# Nanobody substitutions against the esterase YbfF

The starting design was a 118-residue nanobody (VHH) that sat against a largely helical patch of the bacterial esterase YbfF, using all three CDRs and part of its framework. All structures and binding outcomes described here were computed predictions, not measurements.

Target sequence: MHYVSTGQGPAVVLIHGLFGNLDNLKNLANALEPHYQVIRVDLPNHGQSQHWQQMDYPQLAQECVNLLSTLAIPEAHFVGHSMGGKVAMALALLHPEKVTSLVVADIAPVSYSPRHQKVFAGLTSLPLDSKTTRKTALEHLLAADIDVGTAQFLLKNLQRTDTGFEWKMNLAGLIENYPQIIGWDMPNNSFNKPCFFIRGGESEYVTAEHTDAIMQQFPKVSAKTINGTGHWLHAQKPEIFNRLVVEFIDKHSV

Starting nanobody: QVQLVQSGGGLVQAGGSLRLSCAASVRVSSLVFMGWYRQAPGKQRELVADITGGGRKIYADSGKGRFTISRDNAKNTVYLQMNRLKPEDTAVYYCHAIRFGGNSGEAWGQGTQVTVSS

This is the structural model for those sequences.
């Protein structure tokens, strides 16, 4: 698994969401690295990490364990956004000894209904030849009825080549494993260390209906809502998001 | 361009069953997704079920546990078996497919009416 480590001190691992990469959490990493060793990862099938044909949360959690072992880190704080939050939750449930504390951004430990079909249609139909520009790529995704914020986020995966463009992520692999990505088939156990759920006030990902599922598996939870943000809360209000995460991790560090 | 030809549909009493079929002009295993959407009067088109190129199945909540998607690679056909139908399942059902390919990679079938009487 590709990673970037910065700073010194207790370890904090930052995990991006679906179609993301380790650069998505750089602002948070900058806020943490004065006092922590901050490790940002590219999940399998994303960024510069290895491509998998099959992917599920137990395998992703094990990959995080392997990363800590490679770095000689016995345990760390984990911060995950969206899919990365599900990875961090799966790690906390399967390998609780590896997790000092947990921050989950705008995702719940539940199965979600499919919601990425327009995104998949837009990404698969985007021309990747030399006539494509970042402006025409944005126009293409907007024409596929993808909102501007989501389209700009997705286009961070678009990289120039000698013959045009390519996707940094394994798009085919992510599509094939989409049922596992939106699913939640974890053991019925609980993580009994501190955890913090942060939601976007305008986001539909975490609602009152998810409270029982969260409390059942994460009984030591506290929660905050960032008003005026959607699913991309860490990018929409980074100063507020970073302060909440830093304050929580400071409180639960030695 | 992928051509999608639907068959099936019609009127059924609540609790009954229907099977929808959709034949593709290409190998169904080469498609990224192939599946079914529906649109009730005055509502937006919504996903019902999908199959990935590798054969993995996705179900929307509305038909989960009652609807089964399947495919026959030899016939290039995807099926939706709808059991224990409810009046709220009344809609026009559309076959849908996505493929890789830089141009229009999205195809829709012609639609078929499913009406569930109470």
């Amino acid at each position: 698994m590709h990673y970037v480590s910065t700073g010194q001190g207790p370890a904090v691992v930052l995990i991006h969401g679906l179609f993301g990469n380790l650069d998505n959490l750089k602002n948070l990493a900058n806020a943490l690295e004065p006092h922590y060793q901050v490790i940002r990862v590219d999940l399998p099938n994303h960024g510069q990490s290895q491509h998998w044909q099959q992917m599920d949360y137990p395998q992703l959690a094990q990959e995080c364990v392997n990363l800590l072992s490679t770095l000689a880190i016995p345990e760390a704080h984990f911060v995950g956004h969206s899919m990365g939050g599900k990875v961090a939750m799966a790690l906390a449930l399967l390998h609780p000894e590896k997790v000092t504390s947990l921050v989950v951004a705008d995702i719940a430990p539940v199965s979600y209904s499919p919601r990425h079909q327009k995104v998949f249609a837009g990404l698969t139909s985007l021309p990747l030849d030399s006539k494509t520009t970042r402006k025409t790529a944005l126009e293409h995704l907007l024409a596929a009825d993808i909102d501007v914020g989501t389209a700009q986020f997705l286009l961070k995966n678009l990289q120039r080549t000698d013959t045009g463009f390519e996707w940094k992520m394994n798009l085919a692999g992510l599509i094939e494993n989409y049922p596992q990505i939106i699913g939640w088939d974890m053991p019925n156990n609980s993580f009994n260390k501190p955890c913090f759920f942060i939601r976007g006030g305008e986001s539909e990902y975490v609602t009152a209906e998810h409270t029982d599922a969260i409390m059942q598996q994460f009984p030591k939870v506290s929660a905050k809502t960032i008003n005026g943000t959607g699913h991309w809360l860490h990018a929409q209000k980074p100063e507020i998001f970073n302060r909440l995460v830093v304050e929580f991790i400071d409180k639960h560090s030695v | 361009q992928v051509q999608l030809v639907q068959s099936g549909g019609g009127l059924v009493q609540a609790g009954g069953s229907l099977r929808l079929s959709c034949a593709a002009s290409v190998r169904v295993s080469s498609l990224v997704f192939m599946g079914w959407y529906r649109q009730a009067p005055g509502k937006q088109r919504e996903l019902v079920a999908d199959i990935t190129g590798g054969g993995r199945k996705i179900y929307a909540d509305s038909g989960k546990g009652r609807f089964t998607i399947s495919r026959d690679n030899a016939k290039n056909t995807v099926y939706l078996q709808m059991n224990r139908l409810k009046p709220e399942d009344t809609a026009v059902y559309y076959c849908h497919a996505i493929r890789f390919g830089g141009n229009s990679g999205e195809a829709w079938g012609q639609g078929t009416q499913v009406t569930v009487s109470s």

Residues are numbered sequentially along each chain, not by an antibody scheme. In CDR1, Val32 and Phe33 lay against the target's Ile175, and Phe33 also met its Phe120. In CDR2, Thr52, Arg56 and the backbone of Gly54 hydrogen-bonded to the target's Glu176. Arg56 also reached target Pro179 and Gln180, while Ile58 rested on target Pro114 and Pro179.

In CDR3, Ile98 contacted the target's Ala121 and Thr124, and Phe100 covered its Thr124, Leu171 and Ala172. From the framework, Leu47 leaned on target Pro114 and Gln117, and Asp61 hydrogen-bonded to target Ser113. Each mutant was made from the best design so far, called the incumbent, and compared with it.

1. Against the starting design, T52R was predicted to leave the nanobody a far poorer binder. Thr52 had nestled against the target's Glu176 and hydrogen-bonded to it, whereas the mutant could not be placed reliably on the target. Arginine can pair with glutamate, but its long side chain probably did not fit where CDR2 approached so closely. Thr52 stayed.

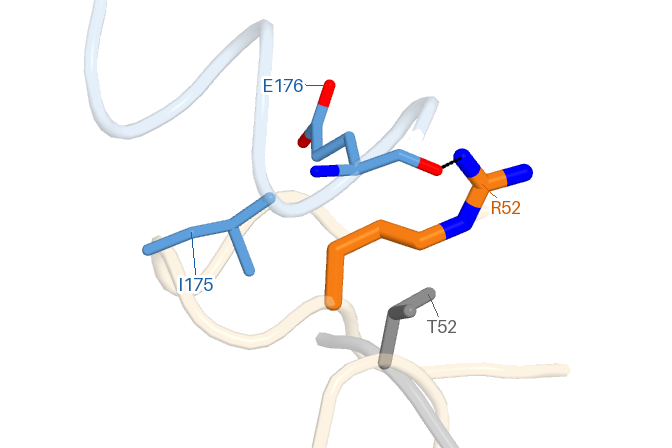
T52R beside target Ile175 and Glu176, with the old side chain in gray, the new one in orange and target residues in blue. Throughout, dashed lines are the polar contacts of just the one model drawn; a bond that most other predictions lack is treated as absent in the text.

2. Swapping in T52A, F100E and G102Y gave a much weaker predicted binder. No dependable binding arrangement emerged. Alanine lacked the hydroxyl that had bonded to target Glu176, and glutamate put a charge where Phe100 had covered the mostly nonpolar surface of target Thr124, Leu171 and Ala172. Tyrosine added bulk where Gly102 had skimmed the target from Thr124 to Pro127. Any of these could have contributed, and none was kept.

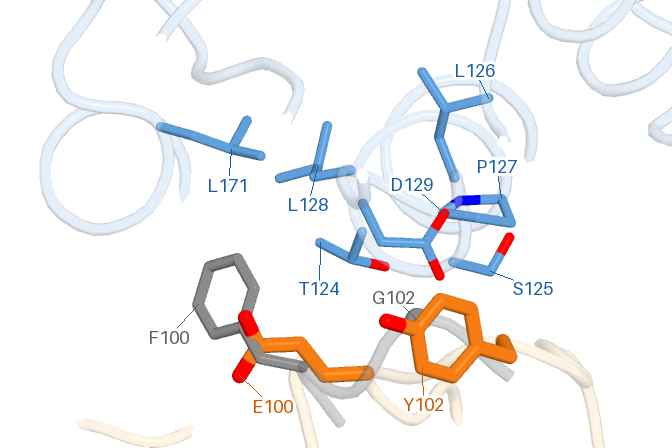
G102Y and F100E, with the target stretch from Thr124 to Asp129 and target Leu171.

3. In predicted binding, F100I made the nanobody superior to the incumbent. Isoleucine kept the contacts with target Thr124 and Ala172 but gave up Leu171, and the binder's Glu106 came to rest on target Ala121. The smaller, still hydrophobic side chain may have let CDR3 settle differently, although the contacts did not clearly explain the gain. This mutant became the incumbent.

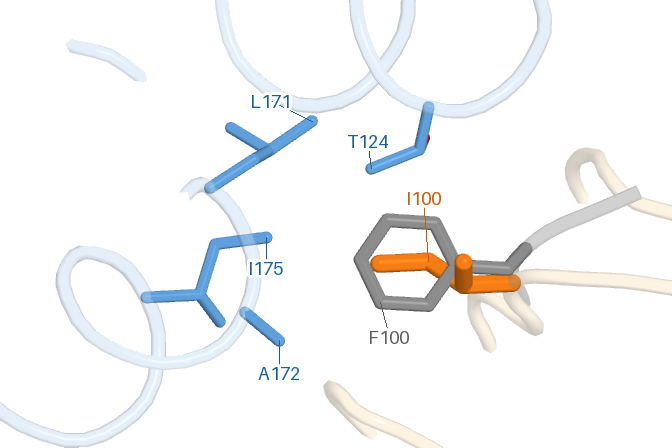
F100I among target Thr124, Leu171, Ala172 and Ile175.

4. The mutant bearing I58V, I100W and N103G was predicted to outperform the incumbent. Val58 held on to target Pro114 and Pro179 but lacked the contact with Tyr178 that isoleucine had made in the incumbent. Trp100 spread its broad ring over target Leu171 and Ile175 as well as Thr124 and Ala172. Gly103 grazed target Ser125 and His140, where asparagine had made no lasting contact.

Elsewhere, the binder's Val32 reached target Thr124 as its Ile98 left that residue, and its Asp50 gained a hydrogen bond to target Gln117. The binder's Arg56 traded a salt bridge with target Glu176 for a hydrogen bond to that residue's backbone and stopped resting on Gln180. The gain could not be assigned to any one substitution, and all three were carried forward.

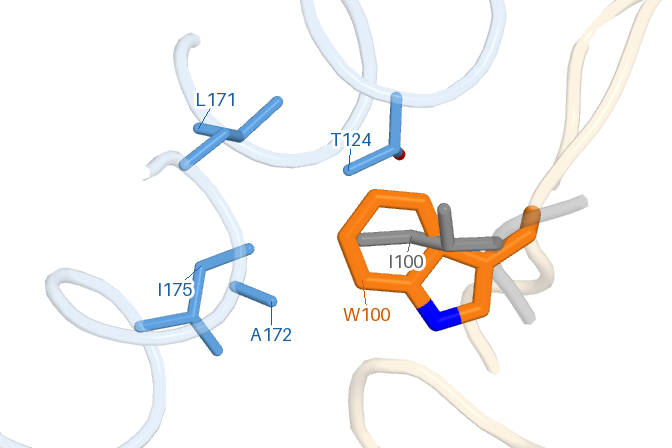
I100W with target Thr124, Leu171, Ala172 and Ile175.

5. S29T, when compared with the incumbent, produced about equivalent computed binding. Neither serine nor threonine at this CDR1 position was in steady contact with the target, so the added methyl group presumably had little to act on. The incumbent was retained.

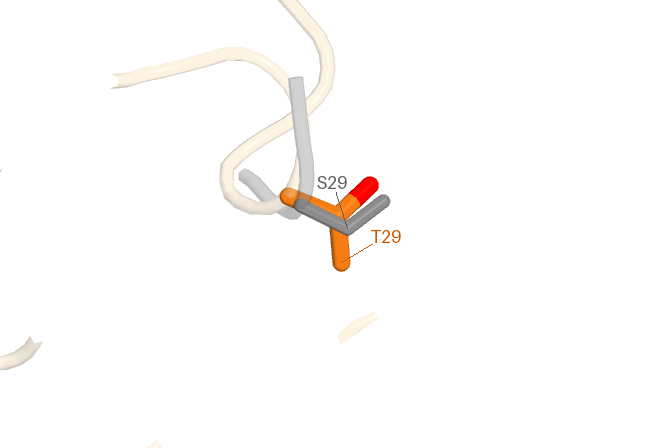
S29T in the binder's CDR1, with no target residue near enough to be drawn.

6. When S29T, K57T and V58I were introduced into the incumbent, predicted binding was weakened. Binder position 29 stayed clear of the interface, and Thr57, like lysine, only brushed target Pro179. Ile58 regained target Tyr178 alongside Pro114 and Pro179, so touching more of the target was no guarantee of improvement. Since S29T alone had been neutral, K57T, V58I or the pair seemed the likelier cause. All three were dropped.

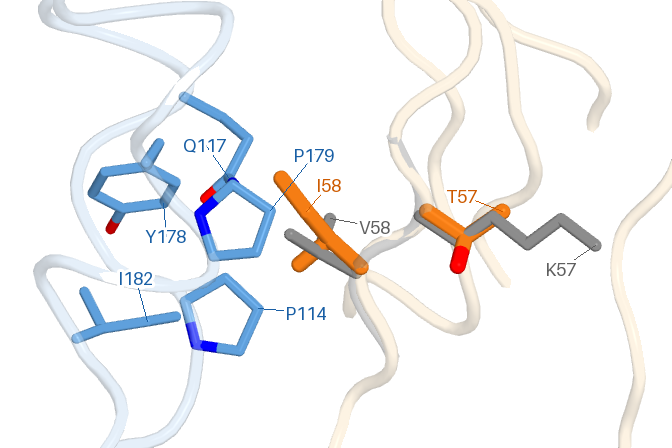
V58I and K57T near target Pro114, Tyr178 and Pro179.

7. Against the incumbent, V58Y was predicted to yield a far poorer binder. Tyrosine lay on target Pro114 and Pro179 just as valine had, but the binder's Asp50 lost its hydrogen bond to target Gln117. Aromatic rings often stack well on proline, yet here the extra bulk found no new partner and may have pushed the neighbouring surfaces out of register. Val58 stayed.

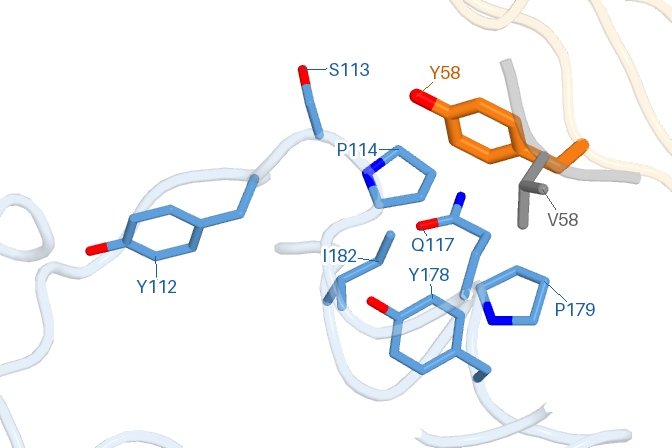
V58Y amid target residues including Pro114, Gln117, Tyr178 and Pro179.

8. Swapping in W100Y, G102Y and E106W left an about equally good binder in the predictions. Tyr100 kept only Thr124 of the tryptophan's target partners. Tyr102 settled on target Pro127, where glycine had merely grazed Ser125, and Trp106 extended from target Ala121 to Gln117 and Lys118. The binder's Ile98 also picked up target Gln117. This redistribution of CDR3 contacts brought no net advantage, and the incumbent stood.

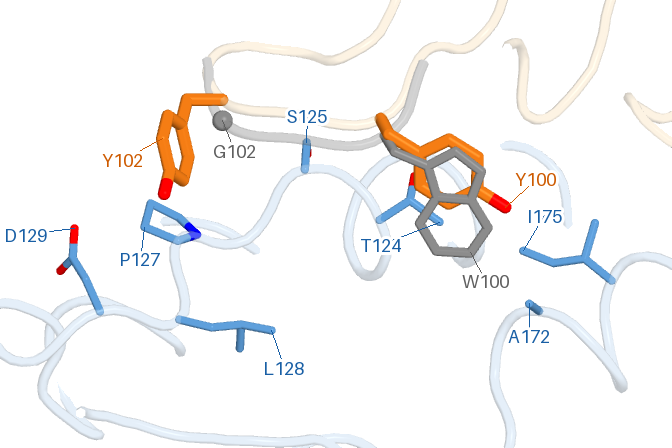
W100Y and G102Y with target residues including Thr124, Pro127, Ala172 and Ile175.

9. In modelled binding, I98V made the nanobody far inferior to the incumbent. Valine still touched target Ala121, but contacts were lost elsewhere: binder Phe33 left target Ile175, and binder Asp50 and Arg56 lost their hydrogen bonds to target Gln117 and the Glu176 backbone, respectively. Such widespread effects from removing a single carbon suggested that isoleucine helped set how the whole nanobody sat. Ile98 was retained.

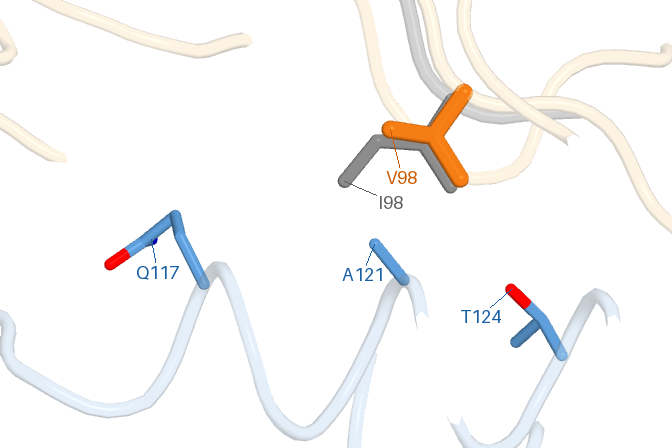
I98V facing target Gln117, Ala121 and Thr124.

10. The mutant bearing V32P outperformed the incumbent in computed binding. Proline stayed against target Ile175 but no longer reached Thr124. The binder's neighbouring Phe33 gained target Tyr178, its Thr52 gained target Pro179, and its Arg56 formed a hydrogen bond to target Asn177. Proline is compact and restricts the backbone, so it may have held CDR1 in a shape that seated these other residues better. This mutant became the incumbent.

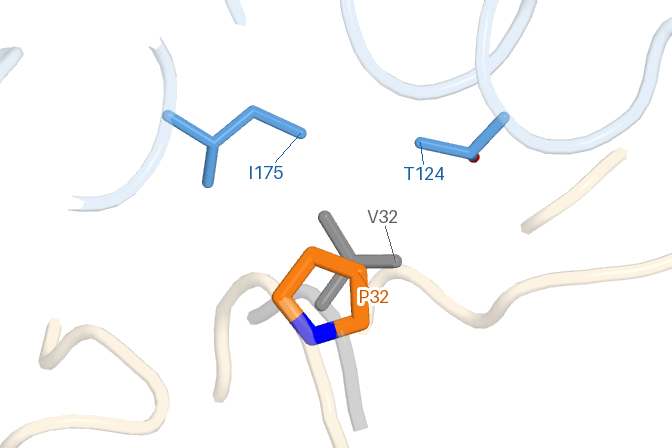
V32P next to target Thr124 and Ile175.

11. P32I, when compared with the incumbent, produced much looser predicted binding. Isoleucine touched both Thr124 and Ile175 of the target, as valine had. However, binder Phe33 lost target Tyr178, and binder Ile98 lost target Gln117 and Phe120. With either branched residue at position 32, Phe33 had missed Tyr178, which supported the idea that loop shape mattered more here than direct reach. Pro32 stayed.

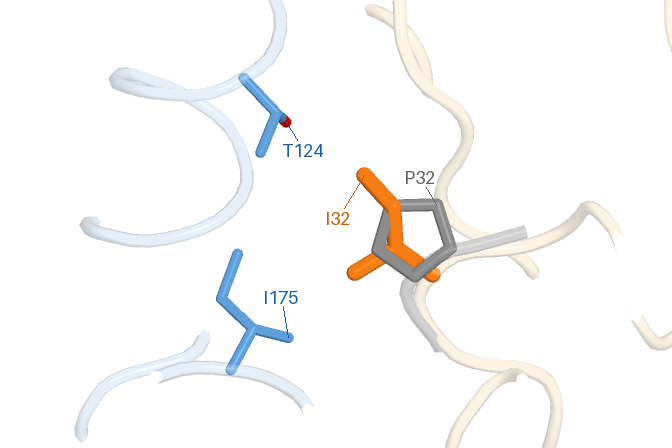
P32I next to target Thr124 and Ile175.

12. When W100V was introduced into the incumbent, modelled binding was weakened. Tryptophan had spanned target Thr124, Leu171, Ala172 and Ile175, while valine made only glancing contact with Thr124. Though hydrophobic, it was probably too short to rest properly on this surface. Trp100 was kept.

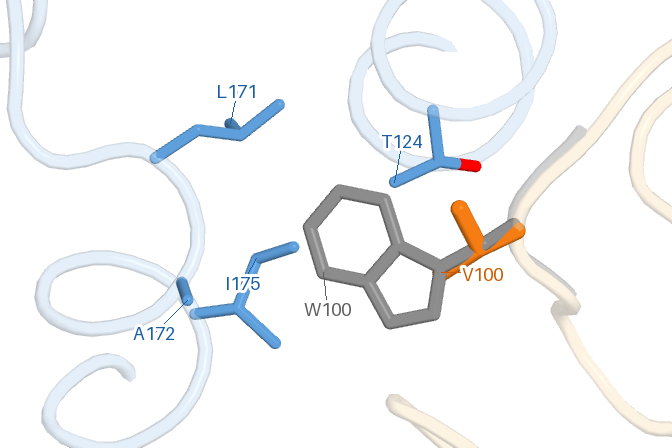
W100V opposite target Thr124, Leu171, Ala172 and Ile175.

13. Against the incumbent, F33Y, I98L and G101P together were predicted to leave a far poorer binder. The mutant had no trustworthy placement, so only the old contacts offered clues. Tyrosine added a hydroxyl to a ring that had sat among target Phe120, Ile175 and Tyr178. Leucine moved the branch point of a side chain fitted against target Gln117, Phe120 and Ala121. Gly101 had shared a backbone hydrogen bond with target Thr124, which proline, rigid and lacking an amide hydrogen, might have disrupted. These effects could not be separated, and the incumbent remained.

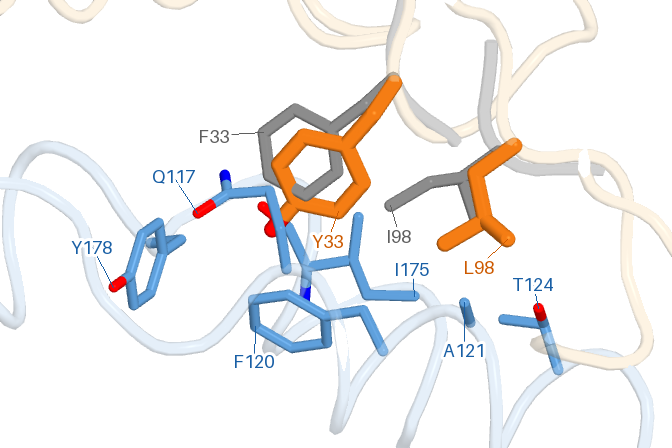
F33Y and I98L, with the mutant laid onto the earlier design's pose, near target Gln117, Phe120, Ala121, Ile175 and Tyr178.

14. Swapping in W100Y alone was expected to leave an about equally good binder. Tyrosine again rested only on target Thr124, giving up Leu171, Ala172 and Ile175. The contacts did not explain why this smaller footprint served as well. Trp100 remained in the incumbent.

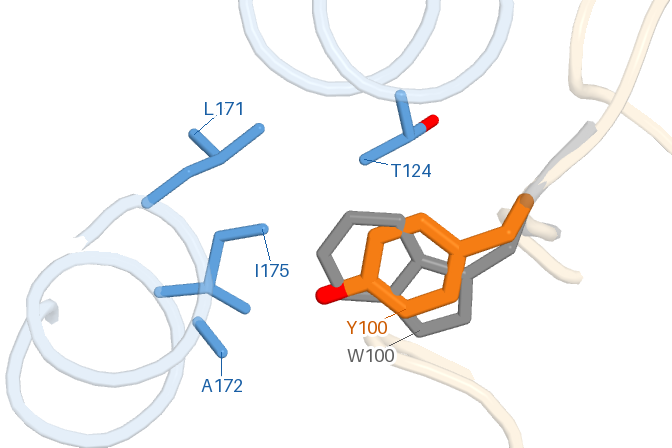
W100Y opposite target Thr124, Leu171, Ala172 and Ile175.

15. In predicted binding, W100F made the nanobody inferior to the incumbent. Phenylalanine kept target Thr124 and Ala172 but lost Leu171 and Ile175, while the binder's Arg56 gained target Pro179. Tyrosine had touched less and fared better, and isoleucine had earlier beaten phenylalanine, so neither coverage nor size accounted for the order. The polar group on the tryptophan and tyrosine rings may have helped, though no hydrogen bond from it to the target was seen. The substitution was dropped.

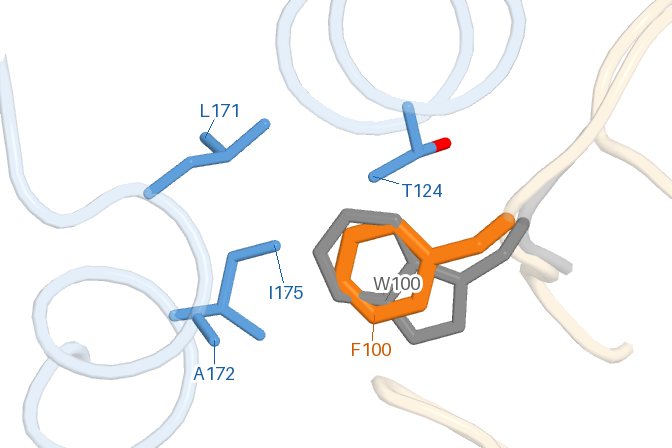
W100F opposite target Thr124, Leu171, Ala172 and Ile175.

16. The mutant bearing G105K was predicted to perform much like the incumbent. Glycine had lightly touched target Ala121 and Ser125, and lysine found no steady partner. Binder Pro32 gained target Thr124, binder Leu47 gained target Gln117, and the backbone of binder Gly53 bonded to target Glu176. In exchange, the binder's Asp50, Thr52 and Arg56 lost contacts with target Gln117, Pro179 and Gln180, respectively. These shifts apparently balanced out, and Gly105 stayed.

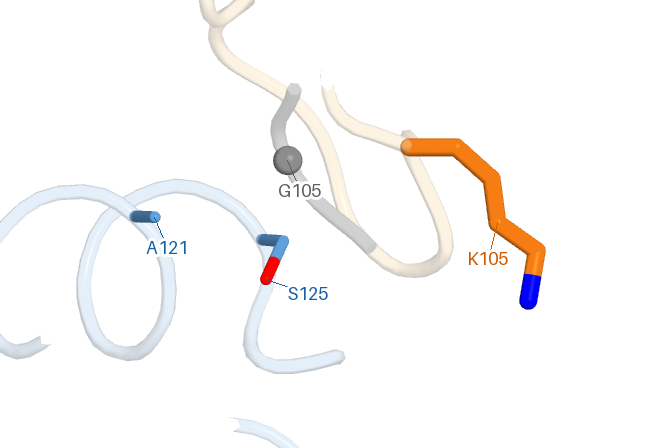
G105K near target Ala121 and Ser125.

The best design overall was mutant 10, which differed from the start by V32P, I58V, F100W and N103G. It was predicted to bind far better than the starting nanobody, and its interface was modelled with confidence.

Final nanobody: QVQLVQSGGGLVQAGGSLRLSCAASVRVSSLPFMGWYRQAPGKQRELVADITGGGRKVYADSGKGRFTISRDNAKNTVYLQMNRLKPEDTAVYYCHAIRWGGGSGEAWGQGTQVTVSS

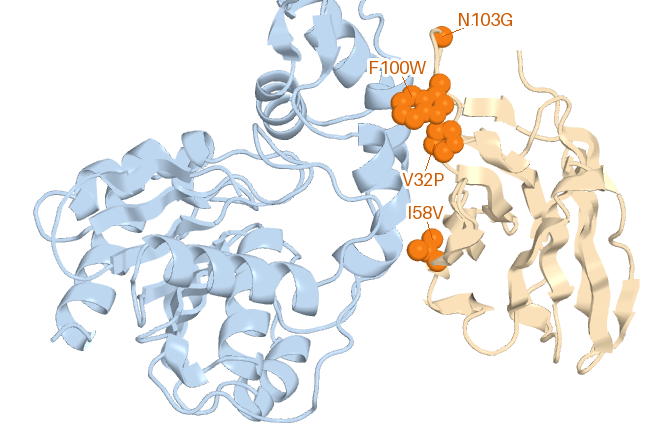
The whole final complex, with YbfF in pale blue, the nanobody in pale orange and the side chains that differ from the start as orange spheres.

## What YbfF wanted from a binder

The predictions favored closely fitted nonpolar side chains against the target's helices. In CDR1, that meant proline at 32 on target Ile175 and phenylalanine at 33 among target Phe120, Ile175 and Tyr178. In CDR3, it meant isoleucine at 98 against target Gln117, Phe120 and Ala121, and tryptophan or tyrosine at 100 by target Thr124. A compact valine at binder position 58 suited target Pro114 and Pro179, although its advantage over isoleucine was never isolated.

Hydrogen bonds surrounded this packing in the favored design. The binder's short, polar Thr52, its Gly54 backbone and its Arg56 converged on target Glu176, with Arg56 also bonding to target Asn177. Binder Asp50 and Asp61 engaged target Gln117 and Ser113, and the backbones of binder Arg99 and Gly101 held target Thr124. Of these, only Thr52 was substituted alone, so the importance of the others was inferred from their contacts.

The predictions disfavored arginine at binder position 52, tyrosine at 58, isoleucine at 32, valine at 98, and valine or phenylalanine at 100. Single substitutions at the peripheral positions 29 and 105 made little difference. Overall, predicted binding seemed to depend less on how much of the target one side chain touched than on whether the rest of the interface stayed seated around it.